The target is a DUF7674 family protein from Sphingobacterium, possibly a single domain of it.

Target sequence: MKKLNYVRASYYIAQHFSAIRMEVKQLRRQRNFAGVLQALINHLRELQTLGDLDLISRHLNYLGRIHAKGNAYVQYLMENLFVRSLRSFQRLVSPEAWQELYRKMPKLFIAVYEKQINEQRIQII

Starting nanobody, numbered sequentially along its chain: DVQLVESGGGLVQAGGSLGLSCAASGTIFRRGILGWYRQAPGKQREMVATSFGDGSTYYADSAKGRFTISRDNAKNTVYLQMNSLKPEDTAVYYCNYIVISDSGDARFYWGQGTQVTVSS

The predicted pose of the binder on its target:
């Protein structure tokens, strides 16, 4: 199966995320995958202020499937922009909400997230 | 803030080589992603080569085997060595820097571009 490049990944993201579809379509036309990932980060922050944890969990699992099918460029940007942003997202939600989201999160996102936390701790020490 | 300035563009015959450089002013983080994009007349801008923060690289299929990206973190500079150039490589080449801030916001910066023209 051919791996998704960032243009194709952006297409599927636009199809899935109806609330930000027009913004994602515009960013895809600009070949701005980093911008697409920022739009996703912003959208999750909006959803958590509305308390829709179940929708956030479903979105995270969809993005995990995009990540798994992506080429190295797609995977690296998703890991280093989107997954890396989850640390700041964790600070926006209650510990209970975070624990629920973390329990349902894609395993590869968990592995990347934990690796990134350990890398920061080592650099500080 | 980061400003990116490309240089090294010019006119070259098919089969020739050209080296591009991009000097960054401001703070560049090691985890930041530096890359080269190009836009040919009448075409969509496309990624050419990317230098990731962990030292790994990624190349578009059109660039593999002919182009080499490298970075010098001490000089805040990223390079693109282009060999075996073809007329279809004619484009404006842009340097790009992408990083996630401590607040979780992606920040992205573009240079103004440098023209590469490959004559047949």
């Amino acid at each position: 199966m051919k791996k998704l490049n960032y243009v194709r990944a952006s297409y599927y993201i636009a199809q899935h995320f109806s609330a930000i579809r027009m913004e994602v379509k515009q960013l895809r036309r600009q070949r701005n995958f980093a911008g697409v990932l920022q739009a996703l980060i912003n959208h999750l922050r909006e959803l958590q202020t509305l308390g829709d944890l179940d929708l956030i969990s479903r979105h995270l699992n969809y993005l995990g499937r995009i990540h798994a099918k992506g080429n190295a460029y797609v995977q690296y940007l998703m890991e280093n922009l989107f997954v890396r942003s989850l640390r700041s997202f964790q600070r926006l939600v209650s510990p209970e909400a975070w624990q629920e989201l973390y329990r349902k999160m894609p395993k590869l996102f968990i592995a990347v997230y934990e690796k990134q936390i350990n890398e920061q701790r080592i650099q500080i020490i | 803030d980061v400003q990116l300035v490309e240089s090294g563009g010019g006119l070259v015959q098919a089969g020739g080589s050209l080296g591009l450089s991009c000097a960054a002013s401001g703070t560049i983080f090691r985890r930041g992603i530096l890359g080269w994009y190009r836009q040919a007349p009448g075409k969509q801008r496309e990624m050419v080569a990317t230098s990731f923060g962990d030292g790994s690289t990624y190349y578009a299929d059109s660039a593999k085997g002919r182009f080499t990206i490298s970075r010098d973190n001490a000089k805040n500079t990223v390079y693109l060595q282009m060999n075996s150039l073809k007329p279809e490589d004619t484009a404006v080449y842009y340097c790009n820097y992408i990083v996630i801030s401590d607040s979780g916001d992606a920040r992205f910066y573009w240079g103004q571009g440098t023209q590469v023209t490959v004559s047949s």

All structures and binding outcomes here come from prediction rather than measurement.

The first step introduces Phe52Tyr in the binder's CDR2 and Asp105Thr in CDR3. Phe52 rests against target Tyr73 and Tyr76, while Asp105 forms a salt bridge with target Arg45. The pair is predicted to weaken binding greatly, so the starting design remains the baseline. No reliable complex emerges, leaving the added hydroxyl and the lost charge both under suspicion.

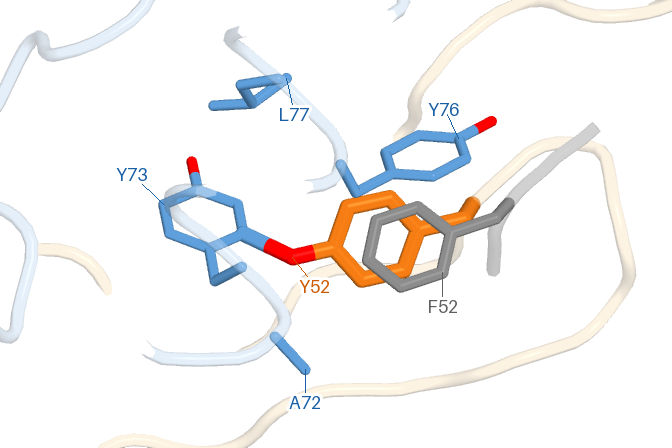
Phe52Tyr near target Tyr73 and Tyr76, with the old side chain gray, the new one orange and target residues blue. In every panel, a dashed line is a polar contact in that particular model; the discussion ignores those that don't recur across predictions.

The second step combines Gly53Ala, Ile100Ser, Gly104Asp and Phe108Leu. The backbones of Gly53 and Gly104 hydrogen-bond to target Tyr76 and Arg45, respectively; Ile100 contacts target Leu81 and Arg84, and Phe108 covers target Gly35. The variant comes out ahead in the prediction and becomes the baseline. Ala53 keeps its bond, Ser100 bonds to the backbone of target Asn80, and Leu108 meets target Ala34. Asp104 forms a salt bridge with target Arg87, lies against Ser85 and hydrogen-bonds to both the side chain and backbone of Ser88. A carboxylate suits this basic, polar patch and plausibly contributes, although its effect is not isolated.

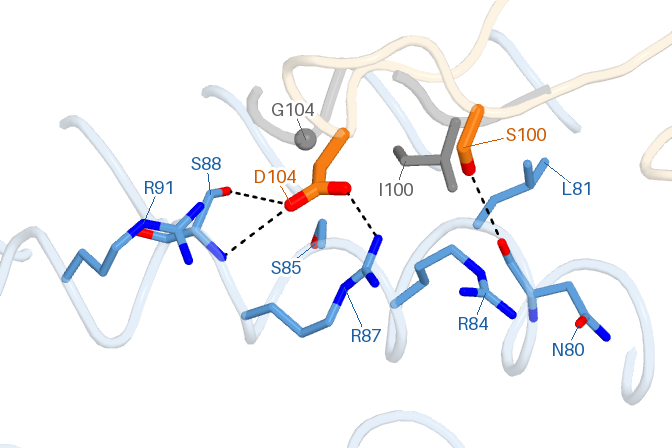
Gly104Asp and Ile100Ser with target Asn80, Arg87 and Ser88.

Next come Ile98Arg and Ser101Gly in CDR3. Ile98 sits against target Ala34 and Leu81, whereas Ser101 has no lasting contact. By the model, this variant is far less likely to bind. It has no dependable pose, perhaps because a long, charged side chain fits poorly on that nonpolar surface.

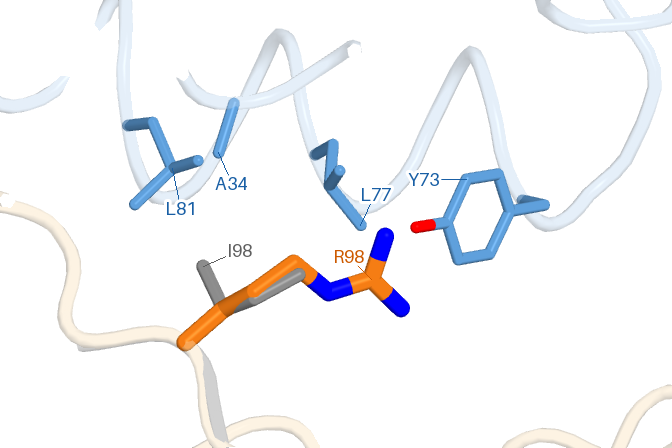
Ile98Arg overlaid on the baseline pose, near target Ala34 and Leu81.

Step four makes Tyr58Asn, Ile98Val, Asp105Glu and Ala106Phe. Tyr58, in CDR2, hydrogen-bonds to target Asn71 and touches Tyr73, and Ile98 contacts target Ala34 and Leu81. Asp105 engages target Gln38 and Arg45, while Ala106 touches target Leu81 and bonds to Gln38 through its backbone. The prediction puts this combination far behind, with no convincing placement. Smaller residues at 58 and 98 may sacrifice packing, and phenylalanine may crowd position 106.

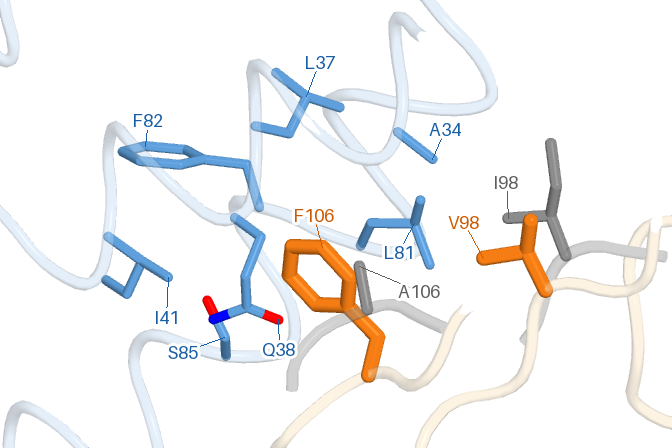
Ala106Phe and Ile98Val with target Ala34, Gln38 and Leu81.

Ser100Gly and Ala106Leu follow, replacing the serine bonded to target Asn80 and the alanine beside target Gln38 and Leu81. Together they are predicted to destabilize the complex severely. Gly100 makes no stable contact, and although Leu106 lies against target Gln38 and Leu81, binder Asp105 loses its hold on Gln38. A more flexible loop or a displaced neighbor could be responsible.

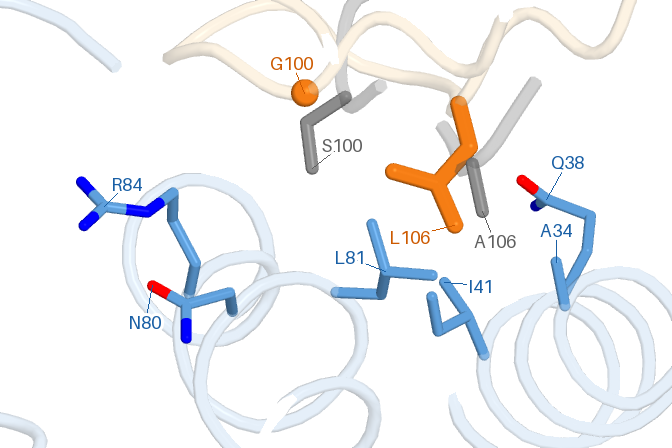
Ala106Leu and Ser100Gly with target Gln38, Asn80 and Leu81.

Step six pairs Asp54Phe, at a CDR2 position that grazes target Tyr76, with Asp105Ile, at the residue bonded to target Gln38 and Arg45. Predicted binding weakens sharply, and the model finds no settled arrangement. Isoleucine cannot replace the hydrogen bonds at 105, though the bulky ring at 54 may also matter.

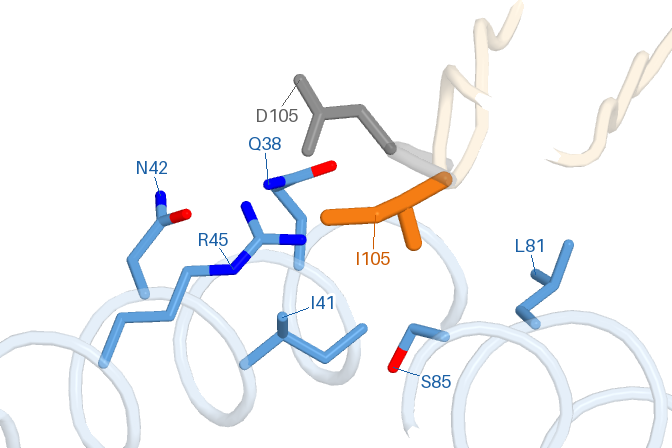
Asp105Ile near target Gln38 and Arg45.

The seventh step applies Arg31Ile in CDR1 with Val99Tyr, Ser103Gly and Asp105Asn in CDR3. Binder Arg31 and Val99 only brush target Gln123 and Leu81, respectively. The Ser103 backbone bonds to target Arg45, and Asp105 engages both that arginine and Gln38. The result falls well behind in the prediction. Ile31 and Tyr99 find no consistent partners, while Gly103 and Asn105 make only glancing contacts, suggesting that the loop has loosened.

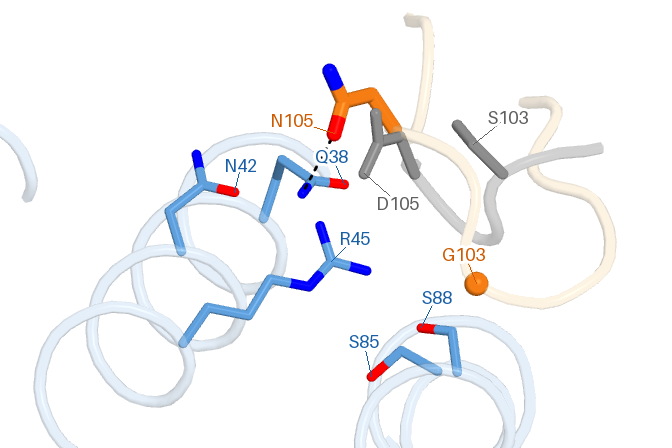
Asp105Asn and Ser103Gly with target Gln38, Arg45 and Ser85.

In step eight, Ile33Phe alters a CDR1 residue lying on target Tyr76 and Leu77, and Asp104Asn alters the partner of target Arg87 and Ser88. The model rates binding as much less likely. Phe33 shifts toward target Leu77 and Asn80, and binder Ala53 loses its bond to Tyr76. Asn104 holds no steady contact despite resembling aspartate in shape, which hints that charge matters here, although the phenylalanine could share the blame.

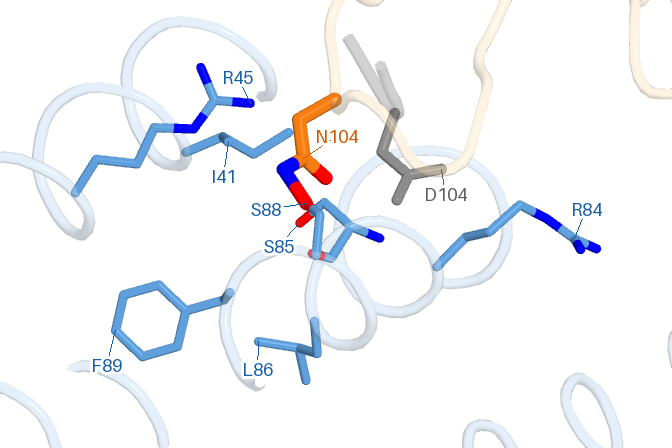
Asp104Asn near target Arg45, Ser85 and Ser88.

Step nine joins Ser101Thr, at a position without regular target contact, to Asp105Asn, at the residue bridging target Gln38 and Arg45. The pair is predicted to strengthen binding and is carried forward. Thr101 still has no firm partner, but Asn105 hydrogen-bonds to both target residues, and the Asp104 backbone gains a bond to target Arg45. A neutral amide can apparently stand in for this salt bridge. The loss in step seven therefore probably depends on the mutations accompanying Asp105Asn there.

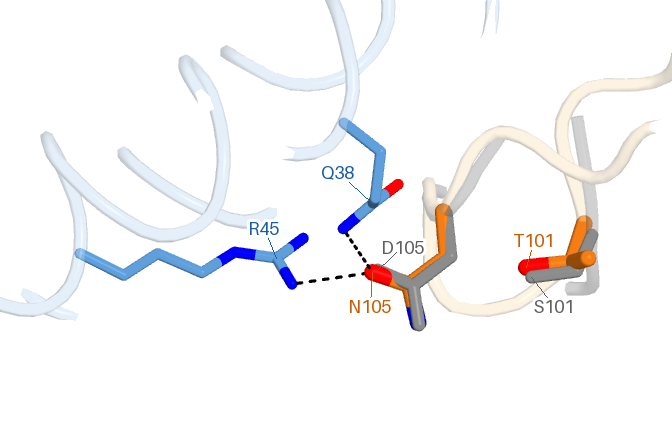
Asp105Asn and Ser101Thr with target Gln38 and Arg45.

Thr50Val, Ile98Glu, Asn105Ser and Leu108Asp make up step ten. Thr50, in CDR2, touches target Tyr73, and Asn105 bonds to target Gln38 and Arg45. Ile98 and Leu108 both contact target Ala34, with Ile98 also reaching Leu81. A large loss of stability is predicted, and no credible complex forms. Burying two carboxylates against nonpolar residues is probably costly, even on a target rich in arginine.

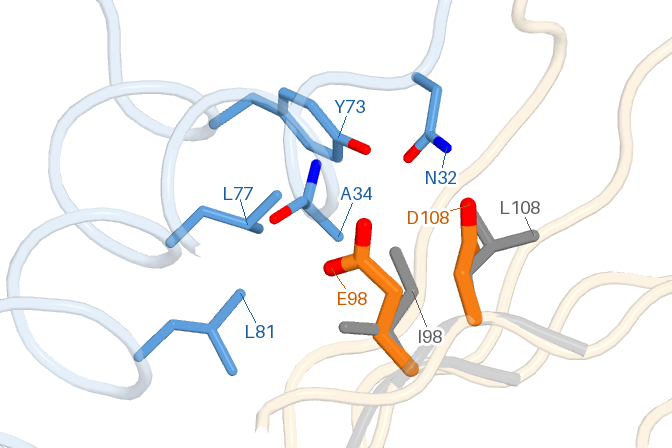
Ile98Glu and Leu108Asp overlaid on the baseline pose, near target Ala34 and Leu81.

Step eleven brings Ile33Val, Ala53Gly, Ser100Val and Ala106Glu. Ile33 and Ala53 both engage target Tyr76, Ser100 now only skims target Asn80, Leu81 and Arg84, and Ala106 adjoins target Gln38 and Leu81. This design is much less likely to bind, by the model. Without a trustworthy pose the cause is uncertain, but reduced packing at 33 and a charge beside target Leu81 are candidates.

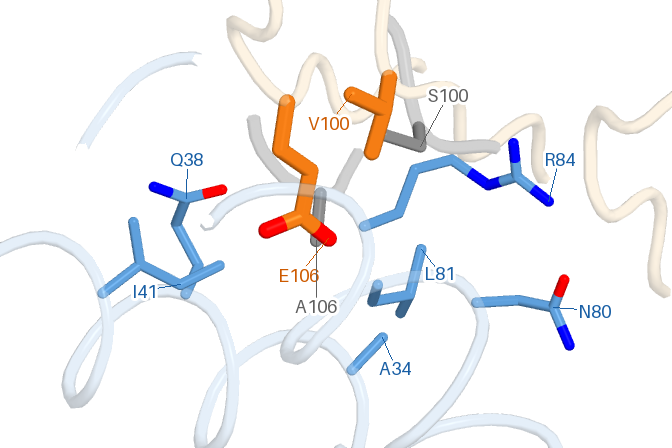
Ala106Glu and Ser100Val with target Gln38, Leu81 and Arg84.

The twelfth step makes Ser100Leu and Leu108Trp. The serine has only slight contact around target Leu81, and the leucine touches just target Ala34. These mutations are predicted to stabilize the complex, giving a new baseline. Leu100 lies against target Leu81 and Arg84, while Trp108 spreads across target Asn32, Ala34, Gly35 and Gln38. In the framework, the backbones of binder Arg45 and Met47 gain bonds to target Arg31 and Tyr6, respectively. Broader packing is the likely benefit, since small alanine and glycine residues leave room for a flat indole ring.

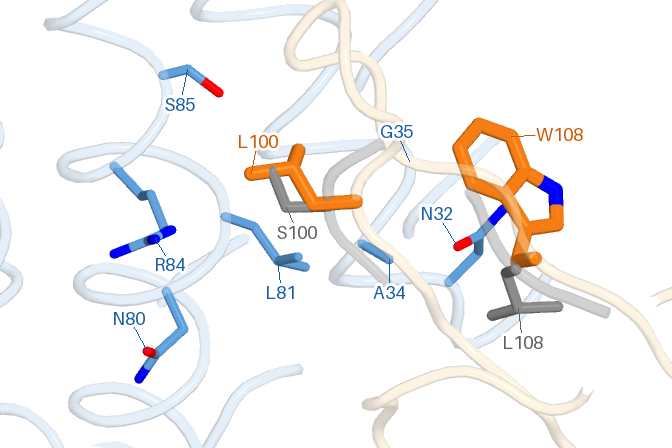
Leu108Trp and Ser100Leu with target Asn32, Ala34, Gly35, Leu81 and Arg84.

Thr50Val and Phe52Val then change two CDR2 residues that contact target Tyr73, with Phe52 also reaching Tyr76. The variant trails by a wide margin in the prediction. Val50 still touches Tyr73, but Val52 retains only Tyr76. Binder Met47 also leaves Tyr73, and Tyr58 loses its bond to target Asn71, suggesting that the mutations unsettle the whole aromatic cluster.

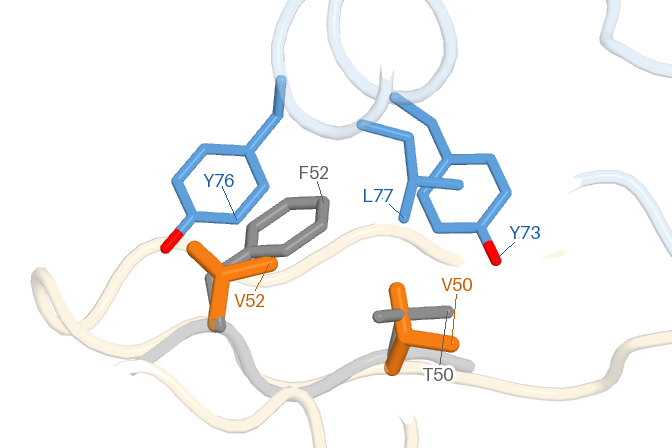
Phe52Val and Thr50Val with target Tyr73 and Tyr76.

Step fourteen combines Phe52Tyr, beside target Tyr73 and Tyr76, with Ala106Leu, whose original backbone bonds to target Gln38. Binding is predicted to weaken substantially. Tyr52 keeps both partners, and Leu106 reaches target Ala34, Leu37, Gln38, Ile41 and Leu81, although binder Leu100 loses Leu81. These contacts do not readily explain so large a loss, but each mutation also appears in an earlier unfavorable step.

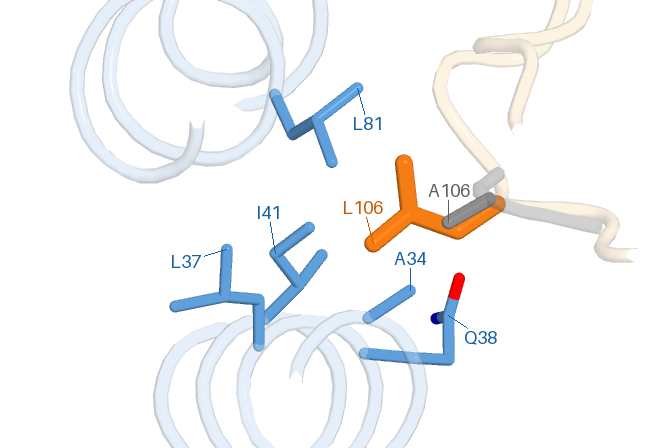
Ala106Leu among target Ala34, Leu37, Gln38, Ile41 and Leu81.

Thr50Ser and Leu100Phe replace the residues touching target Tyr73 and target Leu81 and Arg84, respectively. Predicted binding is essentially unchanged, and the baseline stands. Ser50 maintains its contact, and Phe100 adds target Ser85 to the partners of leucine. The site seems to accept a ring without an evident net benefit.

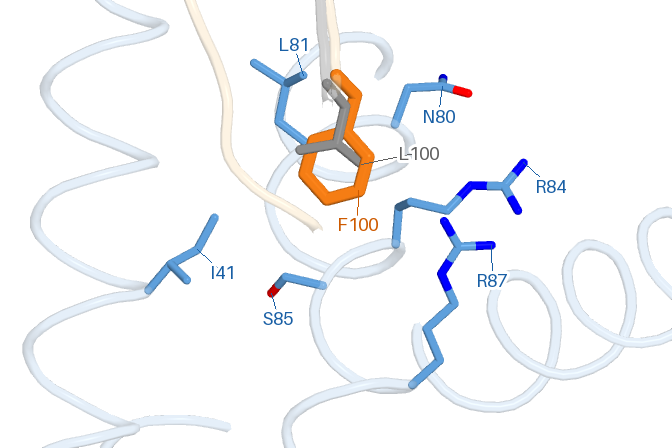
Leu100Phe with target Leu81, Arg84 and Ser85.

Step sixteen introduces Arg31Lys, Asp54Ala, Tyr58Leu and Asp104Val. Binder Arg31 has no persistent contact, and Asp54 grazes target Tyr76. Tyr58 engages target Asn71, Ala72 and Tyr73, while Asp104 holds target Arg45, Ser85, Arg87 and Ser88. The combination is predicted to weaken binding drastically and yields no reliable structure. Losing the polar side-chain bonds at 58 and 104 is a plausible cause.

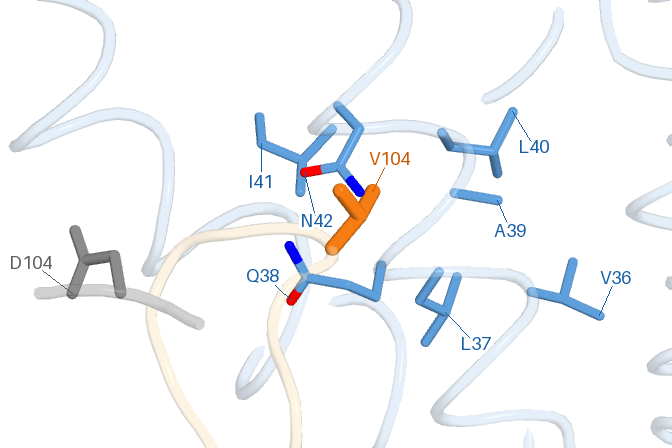
Asp104Val overlaid on the baseline pose, with target Leu37, Gln38 and Ile41 drawn.

The best design is that of step twelve, which has a confidently modelled interface and comes out far ahead of the start in the prediction. It carries Gly53Ala, Ile100Leu, Ser101Thr, Gly104Asp, Asp105Asn and Phe108Trp.

Final sequence: DVQLVESGGGLVQAGGSLGLSCAASGTIFRRGILGWYRQAPGKQREMVATSFADGSTYYADSAKGRFTISRDNAKNTVYLQMNSLKPEDTAVYYCNYIVLTDSDNARWYWGQGTQVTVSS

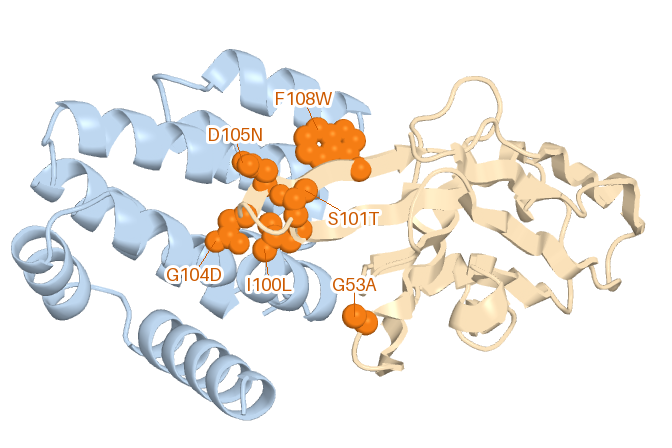
The final complex, with the target pale blue, the binder pale orange and side chains that differ from the start as orange spheres.

The predictions favor a binder that preserves the cluster around target Tyr73 and Tyr76, formed by Ile33, Thr50, Phe52, Ala53 and Tyr58 with framework Tyr37 and Met47. In CDR3, they favor nonpolar Ile98 on target Ala34 and Leu81, leucine or phenylalanine at 100, and a broad tryptophan at 108 over target Ala34 and Gly35. The polar edge suits aspartate at 104, facing target Arg87 and Ser88, and a hydrogen-bonding asparagine at 105, between target Gln38 and Arg45. With the caveat that every mutation is tested alongside others, the predictions argue against charges at 98 or 108, replacing Phe52 or Tyr58, removing the charge at 104, and enlarging Ala106.